# Fitting a nanobody to odorant binding protein 33

How do you grip a surface where aromatic rings sit side by side with amides and charges? The rings call for close, nonpolar packing, while polar groups that lose their water need new hydrogen-bond partners. That is the problem posed by a mostly helical site on our target, odorant binding protein 33 from Cylas formicarius.

Here is the target: MKTTILVCTVLLGYVVAAPQYTAEYFKVHQECQADSKYLISDMTVFQELEYEKKKPSEVKIPSNFNDHMFCMYNKLGIVDDKGKINESVAVDKLKSFFEKPSSSATIVAECSASASASTGAAAVSGAFYFCLLESFA

And here is our starting nanobody: QVQLQESGGGLVQAGGSLRLSCAASGFTSGIQTTGWYRQAPGKEREFVAAISKGGETDYADSVKGRFTISRDNAKNTVYLQMNSLKPEDTAVYYCAALKVSRDDYSEYWGQGTQVTVSS

The predicted pose of the binder on its target:
Amino acid sequence: MKTTILVCTVLLGYVVAAPQYTAEYFKVHQECQADSKYLISDMTVFQELEYEKKKPSEVKIPSNFNDHMFCMYNKLGIVDDKGKINESVAVDKLKSFFEKPSSSATIVAECSASASASTGAAAVSGAFYFCLLESFA
Amino acid sequence: QVQLQESGGGLVQAGGSLRLSCAASGFTSGIQTTGWYRQAPGKEREFVAAISKGGETDYADSVKGRFTISRDNAKNTVYLQMNSLKPEDTAVYYCAALKVSRDDYSEYWGQGTQVTVSS
């Protein structure tokens, strides 16, 4: 006599729709937060933009947000002091942030072109962030 | 609501070894990256090592080849194995973690553990 128990088990895997932070990104973030020029004291801006997917127009963007992003991208080697974007470094350093990592080179190239129209390294860095944000996980 | 507790600091002679532990408790799901920083008297806090949720690591140049960061997910604990210690490694070592979740996007810090390396 064989008793067959049909068990319908649904494995609810959490698909985290948020960027995956690297150890290097964590390091650089802490370095930038240690300098008052670059400090973002209210981190809810990142939660609203990256996790809740709010439009930038719906979020209180700190006045130094572009400076913070410049500090991050400069220390990662993504943006130099003159605002030039190194696309291959950006792909390497940021690929874990993207919903589709295999598309990161295309996304980076498109956003690099768009952001480079900005004047100054901080403005370039902020523009680059917001363009990439649309493609983050 | 994460608490980080460092342990394993102490006094050791130059050339010796120590292993630091950082035990995380509370609401630990969502921790993306955990790392170690150190601060010597009169100096700025500096990065030592970090490990991501996926196991990717990074090290300060001054500790590469001597220090190894690792983790035990079952114990919610991150380790820093410190070999070939030098007097310049003397500092308070702090554990720090970045948590990212729907309701929590925060940096957490431990209270620090003293490492003293004597000649």

Every structure and ranking you will meet is computed, not measured. Numbering runs sequentially along each chain, without an antibody scheme. Mutations are always in the nanobody, and each mutant is built on and compared with the current lead, initially the starting design.

## Q32F + T33V

We begin in CDR1. Q32 grazes target P19, Q20 and Y21, while T33 hydrogen-bonds to the backbone of target Y21 and rests against F26. With Q32F + T33V, predicted binding is weaker. The mutant has no reliable pose, so we cannot tell whether the added ring or the missing hydroxyl is responsible.

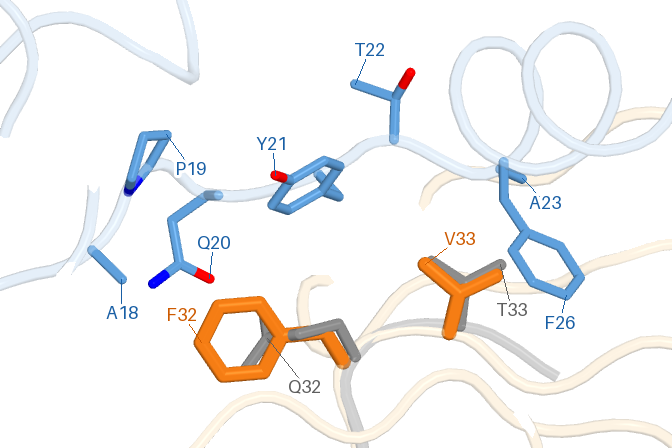
Q32F + T33V near target P19, Y21 and F26, with old side chains in gray, new ones in orange and target residues in blue. Throughout, dashed lines are the polar contacts of just the one model drawn; the text follows the consensus of the predictions, so the two can differ.

## A96G

At the base of CDR3, A96 only brushes target F26. Remove its methyl group with A96G, and predicted binding is essentially unchanged. Glycine stays at the fringe of F26, and nanobody W109 gains a contact with target Q30. The methyl seems to matter little, and we stay with the current lead.

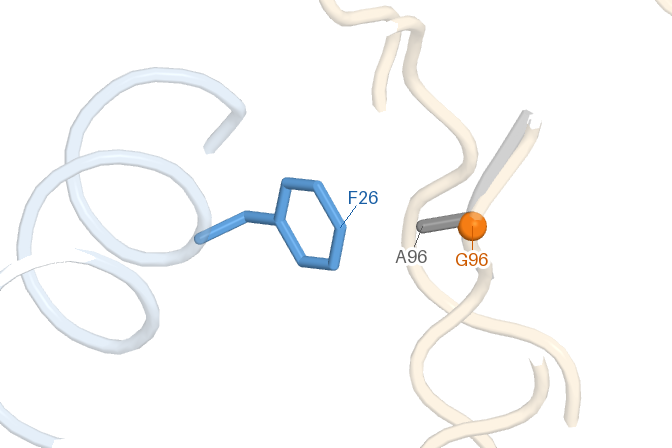
A96G beside target F26.

## S52A + R102Y

S52, in CDR2, lies against target T22. R102, in CDR3, leans on target Y51 and uses its own backbone to hydrogen-bond to Q47 and Y51. The mutant S52A + R102Y ranks worse. Its placement is too uncertain for contacts to explain why, and either mutation could be at fault.

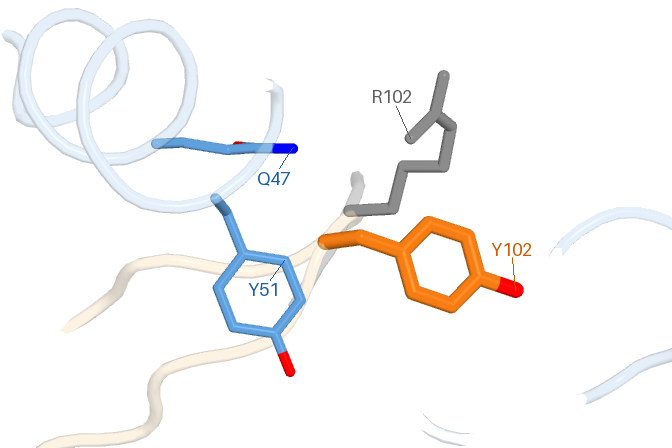
R102Y with target Q47 and Y51.

## A50M + D103T

Now consider A50 in CDR2, tucked against target A23 and F26, and D103 in CDR3, which hardly reaches target Q47. The predicted effect of A50M + D103T is negative, and no dependable pose emerges. Methionine may be too long for the space, although the threonine could also contribute.

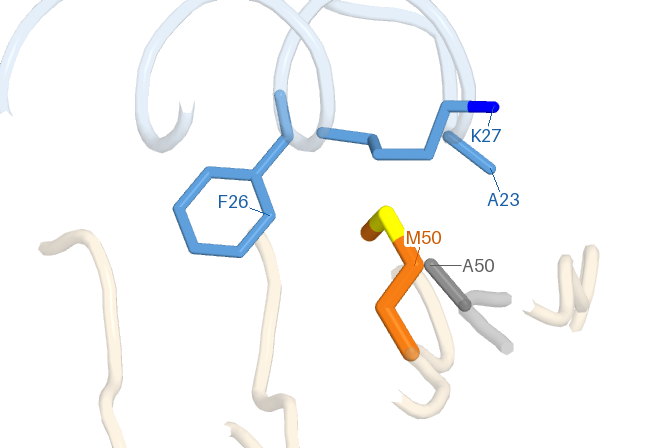
A50M among target A23, F26 and K27.

## Y105P

In CDR3, Y105 hydrogen-bonds to target Y21 and nestles among Y21, M43, F46 and Q47. Y105P is computed to be unfavorable. We have no trustworthy complex to inspect, but proline both removes the aromatic ring and constrains the backbone, and either could disturb the fit.

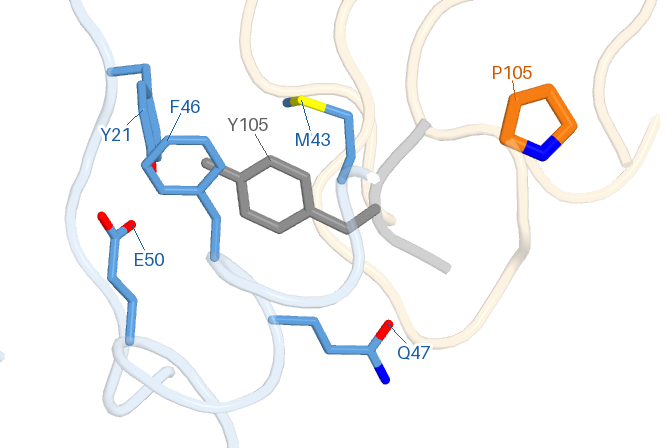
Y105P laid onto the current lead's pose, near target Y21, M43, F46 and Q47.

## R102Y + Y105N

Suppose tyrosine replaces R102, which contacts target Q47 and Y51, while asparagine replaces Y105 against target Y21, M43, F46 and Q47. Predicted binding is far weaker, with no convincing pose. Apparently a ring at 102 cannot stand in for one at 105, though we cannot divide the loss between the mutations.

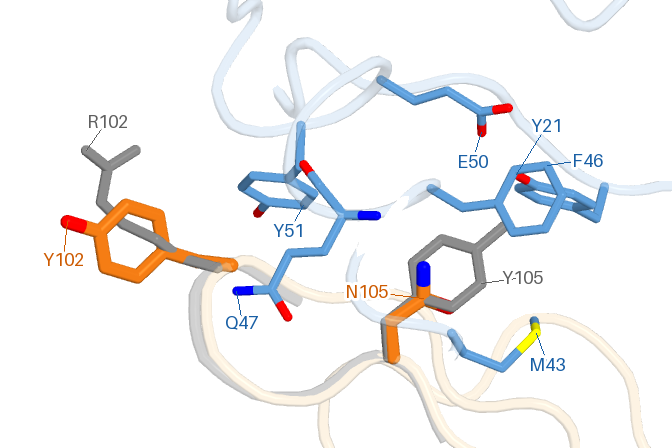
R102Y + Y105N overlaid on the current lead's pose, with target Y21, M43, F46, Q47 and Y51.

## E107R

Further along CDR3, E107 hydrogen-bonds to target H29 and Q30. E107R reverses its charge, and the mutant ranks far worse. Its binding mode is unresolved. Arginine is longer than glutamate and donates hydrogen bonds where glutamate accepts them, so it plausibly mismatches these partners.

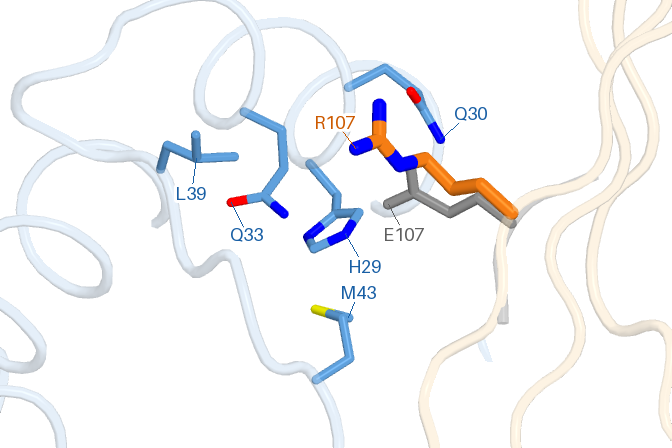
E107R placed on the current lead's pose, near target H29, Q30 and Q33.

## L98F + R102I

Staying in CDR3, L98 sits against target Y21 and F26, and R102 against target Y51. For L98F + R102I, predicted binding is reduced. Phenylalanine might crowd the target's rings, or branched isoleucine might strain the loop, but without a reliable pose these remain guesses.

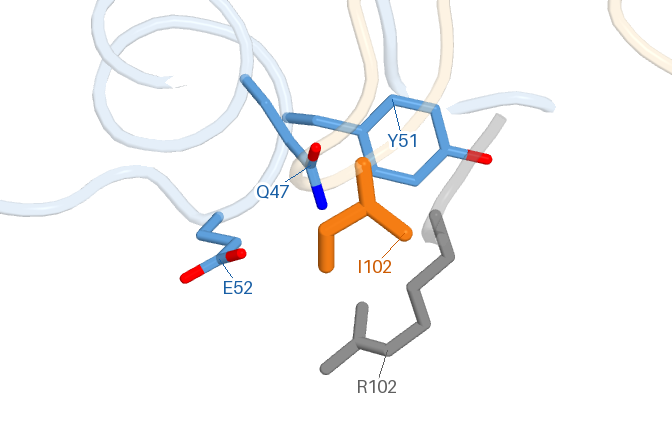
R102I laid onto the current lead's pose, beside target Q47, Y51 and E52.

## E56D

Back in CDR2, E56 touches target A23 and hydrogen-bonds to its backbone. E56D keeps the charge and shortens the side chain by a methylene. Predicted binding is stronger, and this mutant becomes the current lead.

D56 retains the bond and now rests against target T22, although nanobody T33 loses its bond to the backbone of target Y21. The shorter acid may reach the same partner with less flexibility to give up.

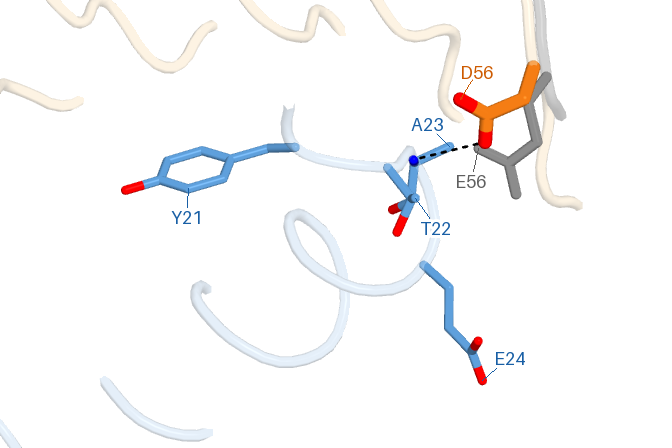
E56D beside target T22, A23 and E24.

## Y105L

With D56 in place, we return to Y105, whose ring lies among target Y21, M43, F46 and Q47 in the starting design. Y105L offers an aliphatic side chain there. The predicted effect is strongly negative, and the mutant cannot be placed with confidence. Hydrophobicity alone does not seem to be enough.

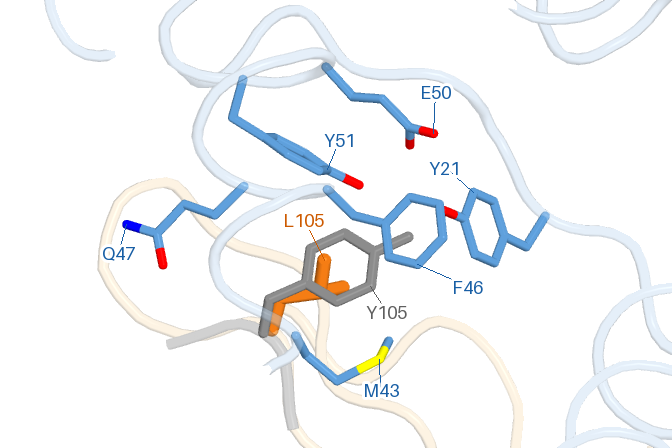
Y105L with target Y21, M43, F46 and Q47.

## T33A

In the current lead, T33 of CDR1 rests against target F26. Trimming it with T33A is computed to be favorable, so we carry A33 forward alongside D56. Alanine keeps the F26 contact. Since threonine has already lost its hydrogen bond, shedding an unpaired hydroxyl may lower the cost of burying this position.

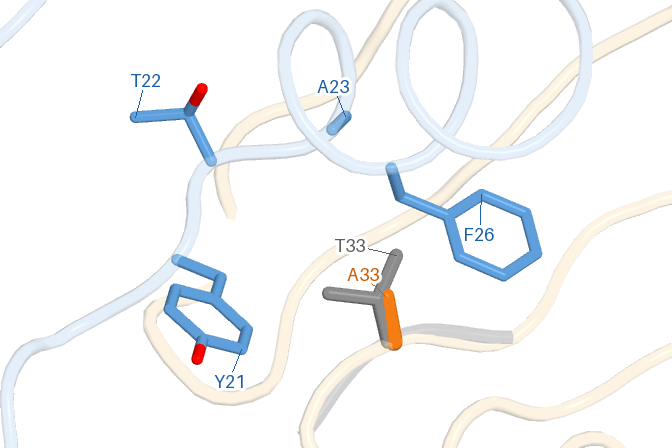
T33A near target Y21 and F26.

## Y105W

At this stage Y105 contacts target M43, F46 and Q47. What happens if we enlarge its ring system with Y105W? The mutant ranks worse. Tryptophan keeps those neighbors and adds target Y21 and E50, so the contacts do not explain the result. Touching more of the target need not mean fitting it better.

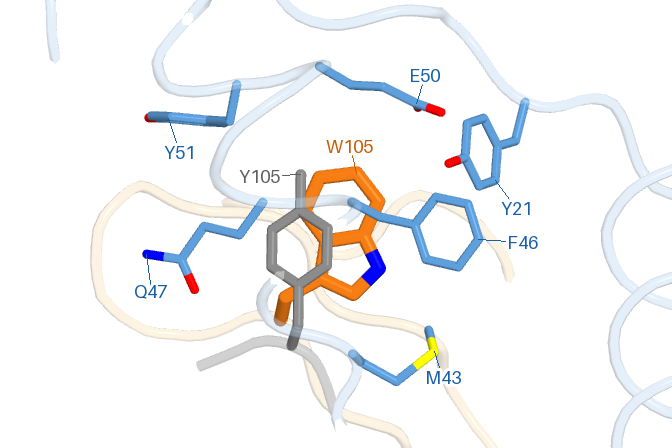
Y105W among target Y21, M43, F46, Q47 and E50.

## Y105L with A33 present

Here Y105L again replaces the ring lying against target M43, F46 and Q47, now in a nanobody carrying A33. Predicted binding is greatly reduced. Leucine reaches M43 and Q47 but misses F46, and a new contact between nanobody V100 and target Y51 does not compensate. Taken together, the mutations at 105 suggest a preference for tyrosine's particular size and flat shape.

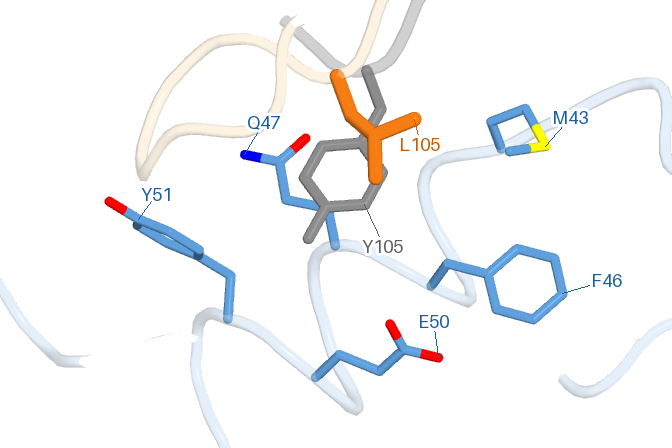
Y105L near target M43, F46 and Q47.

## D56G + S101G

D56 touches target T22 and hydrogen-bonds to the backbone of A23, while S101, in CDR3, just skims target Q47. Turn both into glycine, and the mutant ranks far worse.

G56 loses the bond and scarcely meets target A23, and nanobody D58 no longer rests against target E24. G101 has only glancing contact with target Q47 and Y51. The missing aspartate is a plausible cause, though either glycine could also loosen its loop.

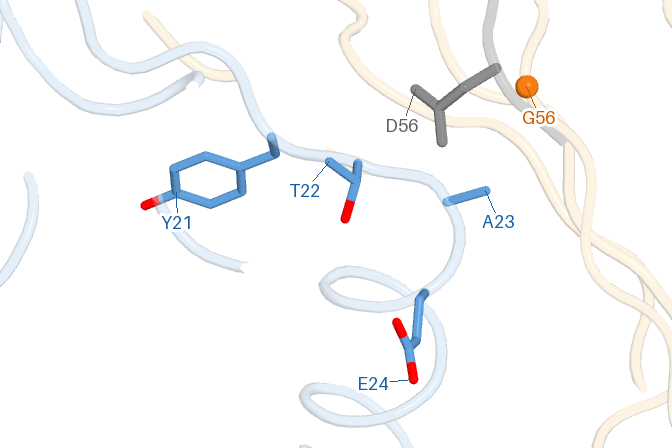
D56G beside target T22, A23 and E24.

## V100Q + R102Q

In CDR3, V100 now only grazes target Y21. R102 lies on target Y51, with its backbone bonded to Q47. With V100Q + R102Q, predicted binding is improved, and both glutamines enter the current lead.

Q100 hydrogen-bonds to target E50, while Q102 stays on Y51 without the bond to Q47. An amide may suit this polar edge better than valine does, but the gain belongs to the pair.

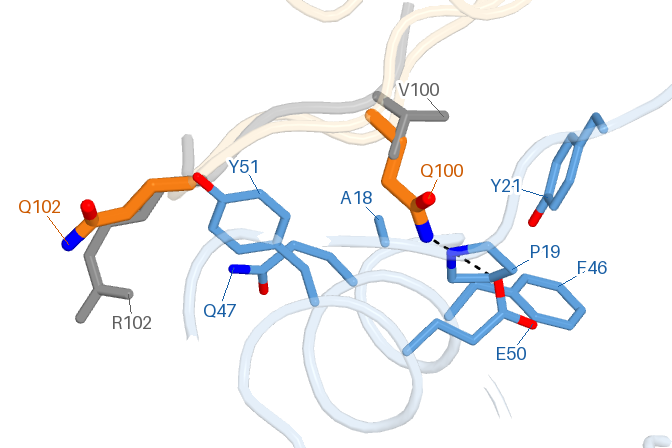
V100Q + R102Q with target Y21, Q47, E50 and Y51.

## Q100A + E107N

Q100 holds that bond to target E50, and E107 now hydrogen-bonds to target H29 and touches M43. Q100A + E107N shortens both side chains and removes a charge. The predicted effect is positive, making this mutant the current lead.

A100 gives up E50 and settles against target Y51, while N107 bonds to target H29 and Q30. Nanobody Q102 also gains a bond to the backbone of target Y51, and nanobody Y105 now touches that residue. The loop may fit more closely around Y51, or asparagine may better suit its partners; we cannot separate the two.

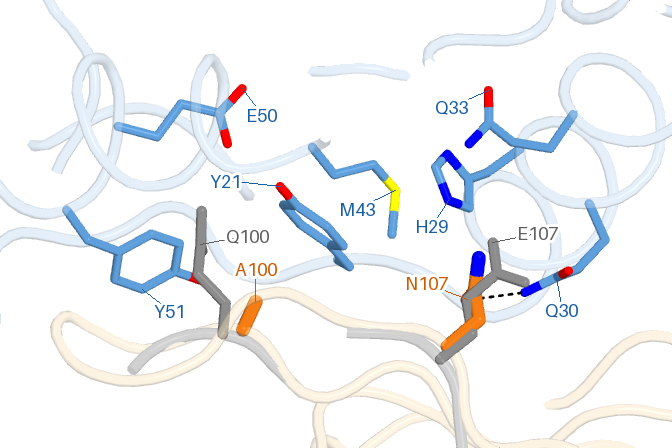
Q100A + E107N with target H29, Q30, E50 and Y51.

## Q32Y + L98Y

Q32 in CDR1 now lies against target Y21, and L98 in CDR3 meets target Y21, F26 and H29. Putting tyrosine at both positions is computed to be highly unfavorable.

Y32 keeps its contact, but Y98 trades target Y21 for M43. Elsewhere, nanobody A50 loses target A23, and the hydrogen bonds from nanobody Q102 to target Y51 and from nanobody Y105 to target Y21 disappear. Such scattered losses suggest that the added bulk shifts the whole interface.

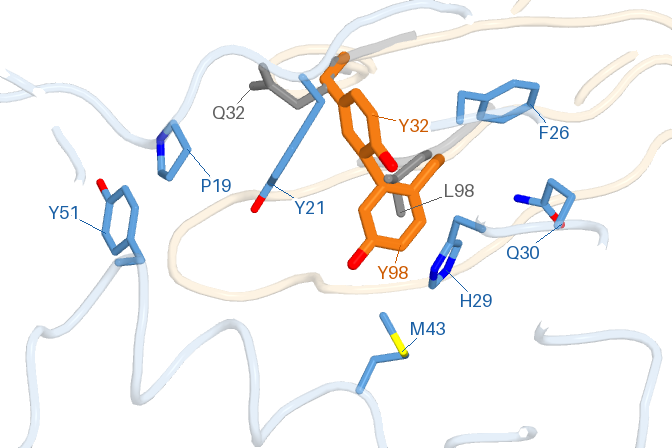
Q32Y + L98Y near target Y21, F26, H29 and M43.

## Q102L

Q102 rests on target Y51 and hydrogen-bonds to that residue's backbone, while its own backbone bonds to target Q47. Q102L ranks about the same, so the current lead keeps glutamine. Leucine loses the bond to Y51, preserves the other contacts and adds target E52. The extra packing may offset the lost bond.

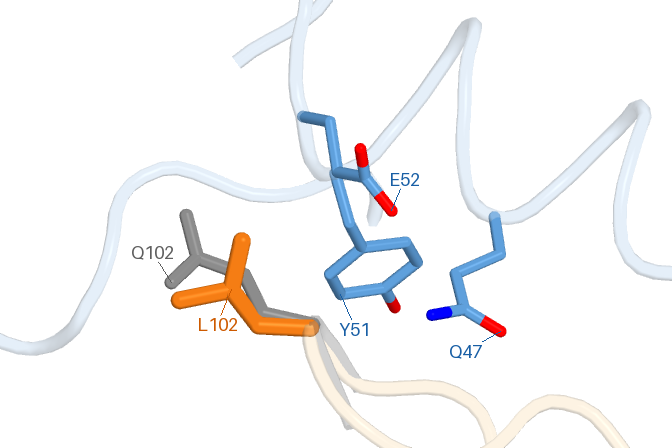
Q102L beside target Q47, Y51 and E52.

## T33A + E56D + V100A + R102Q + E107N

The best design in the series is the one reached with Q100A + E107N. It ranks far better than the start, and its interface is predicted with confidence.

Here is its sequence: QVQLQESGGGLVQAGGSLRLSCAASGFTSGIQATGWYRQAPGKEREFVAAISKGGDTDYADSVKGRFTISRDNAKNTVYLQMNSLKPEDTAVYYCAALKASQDDYSNYWGQGTQVTVSS

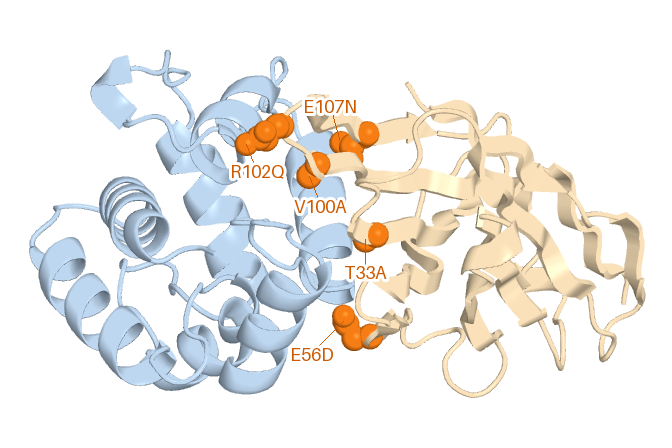
The whole final complex, with the target in pale blue, the nanobody in pale orange and side chains that differ from the start as orange spheres.

So what does this target want from a binder? Around target Y21, A23 and F26, the predictions favor modest nonpolar side chains: alanine at nanobody positions 33 and 50, and leucine at 98. The framework supports them, with Y37 on target F26 and Q30 and F47 on target K27. Nanobody D58 forms a salt bridge with the same lysine, though none of these three supporting residues is varied here.

The clearest preference is for tyrosine at nanobody position 105, against target Y21, M43, F46, Q47 and Y51. The predictions also favor short polar partners: aspartate at 56 for the backbone of target A23, and asparagine at 107 for target H29 and Q30, the latter tested only together with alanine at 100. At 102, glutamine and leucine serve about equally against target Y51.

The predictions argue against replacing nanobody Y105 or putting arginine at 107. More tentatively, because the evidence comes from paired mutations, they disfavor extra bulk at 32, 50 and 98, and glycines at 56 and 101.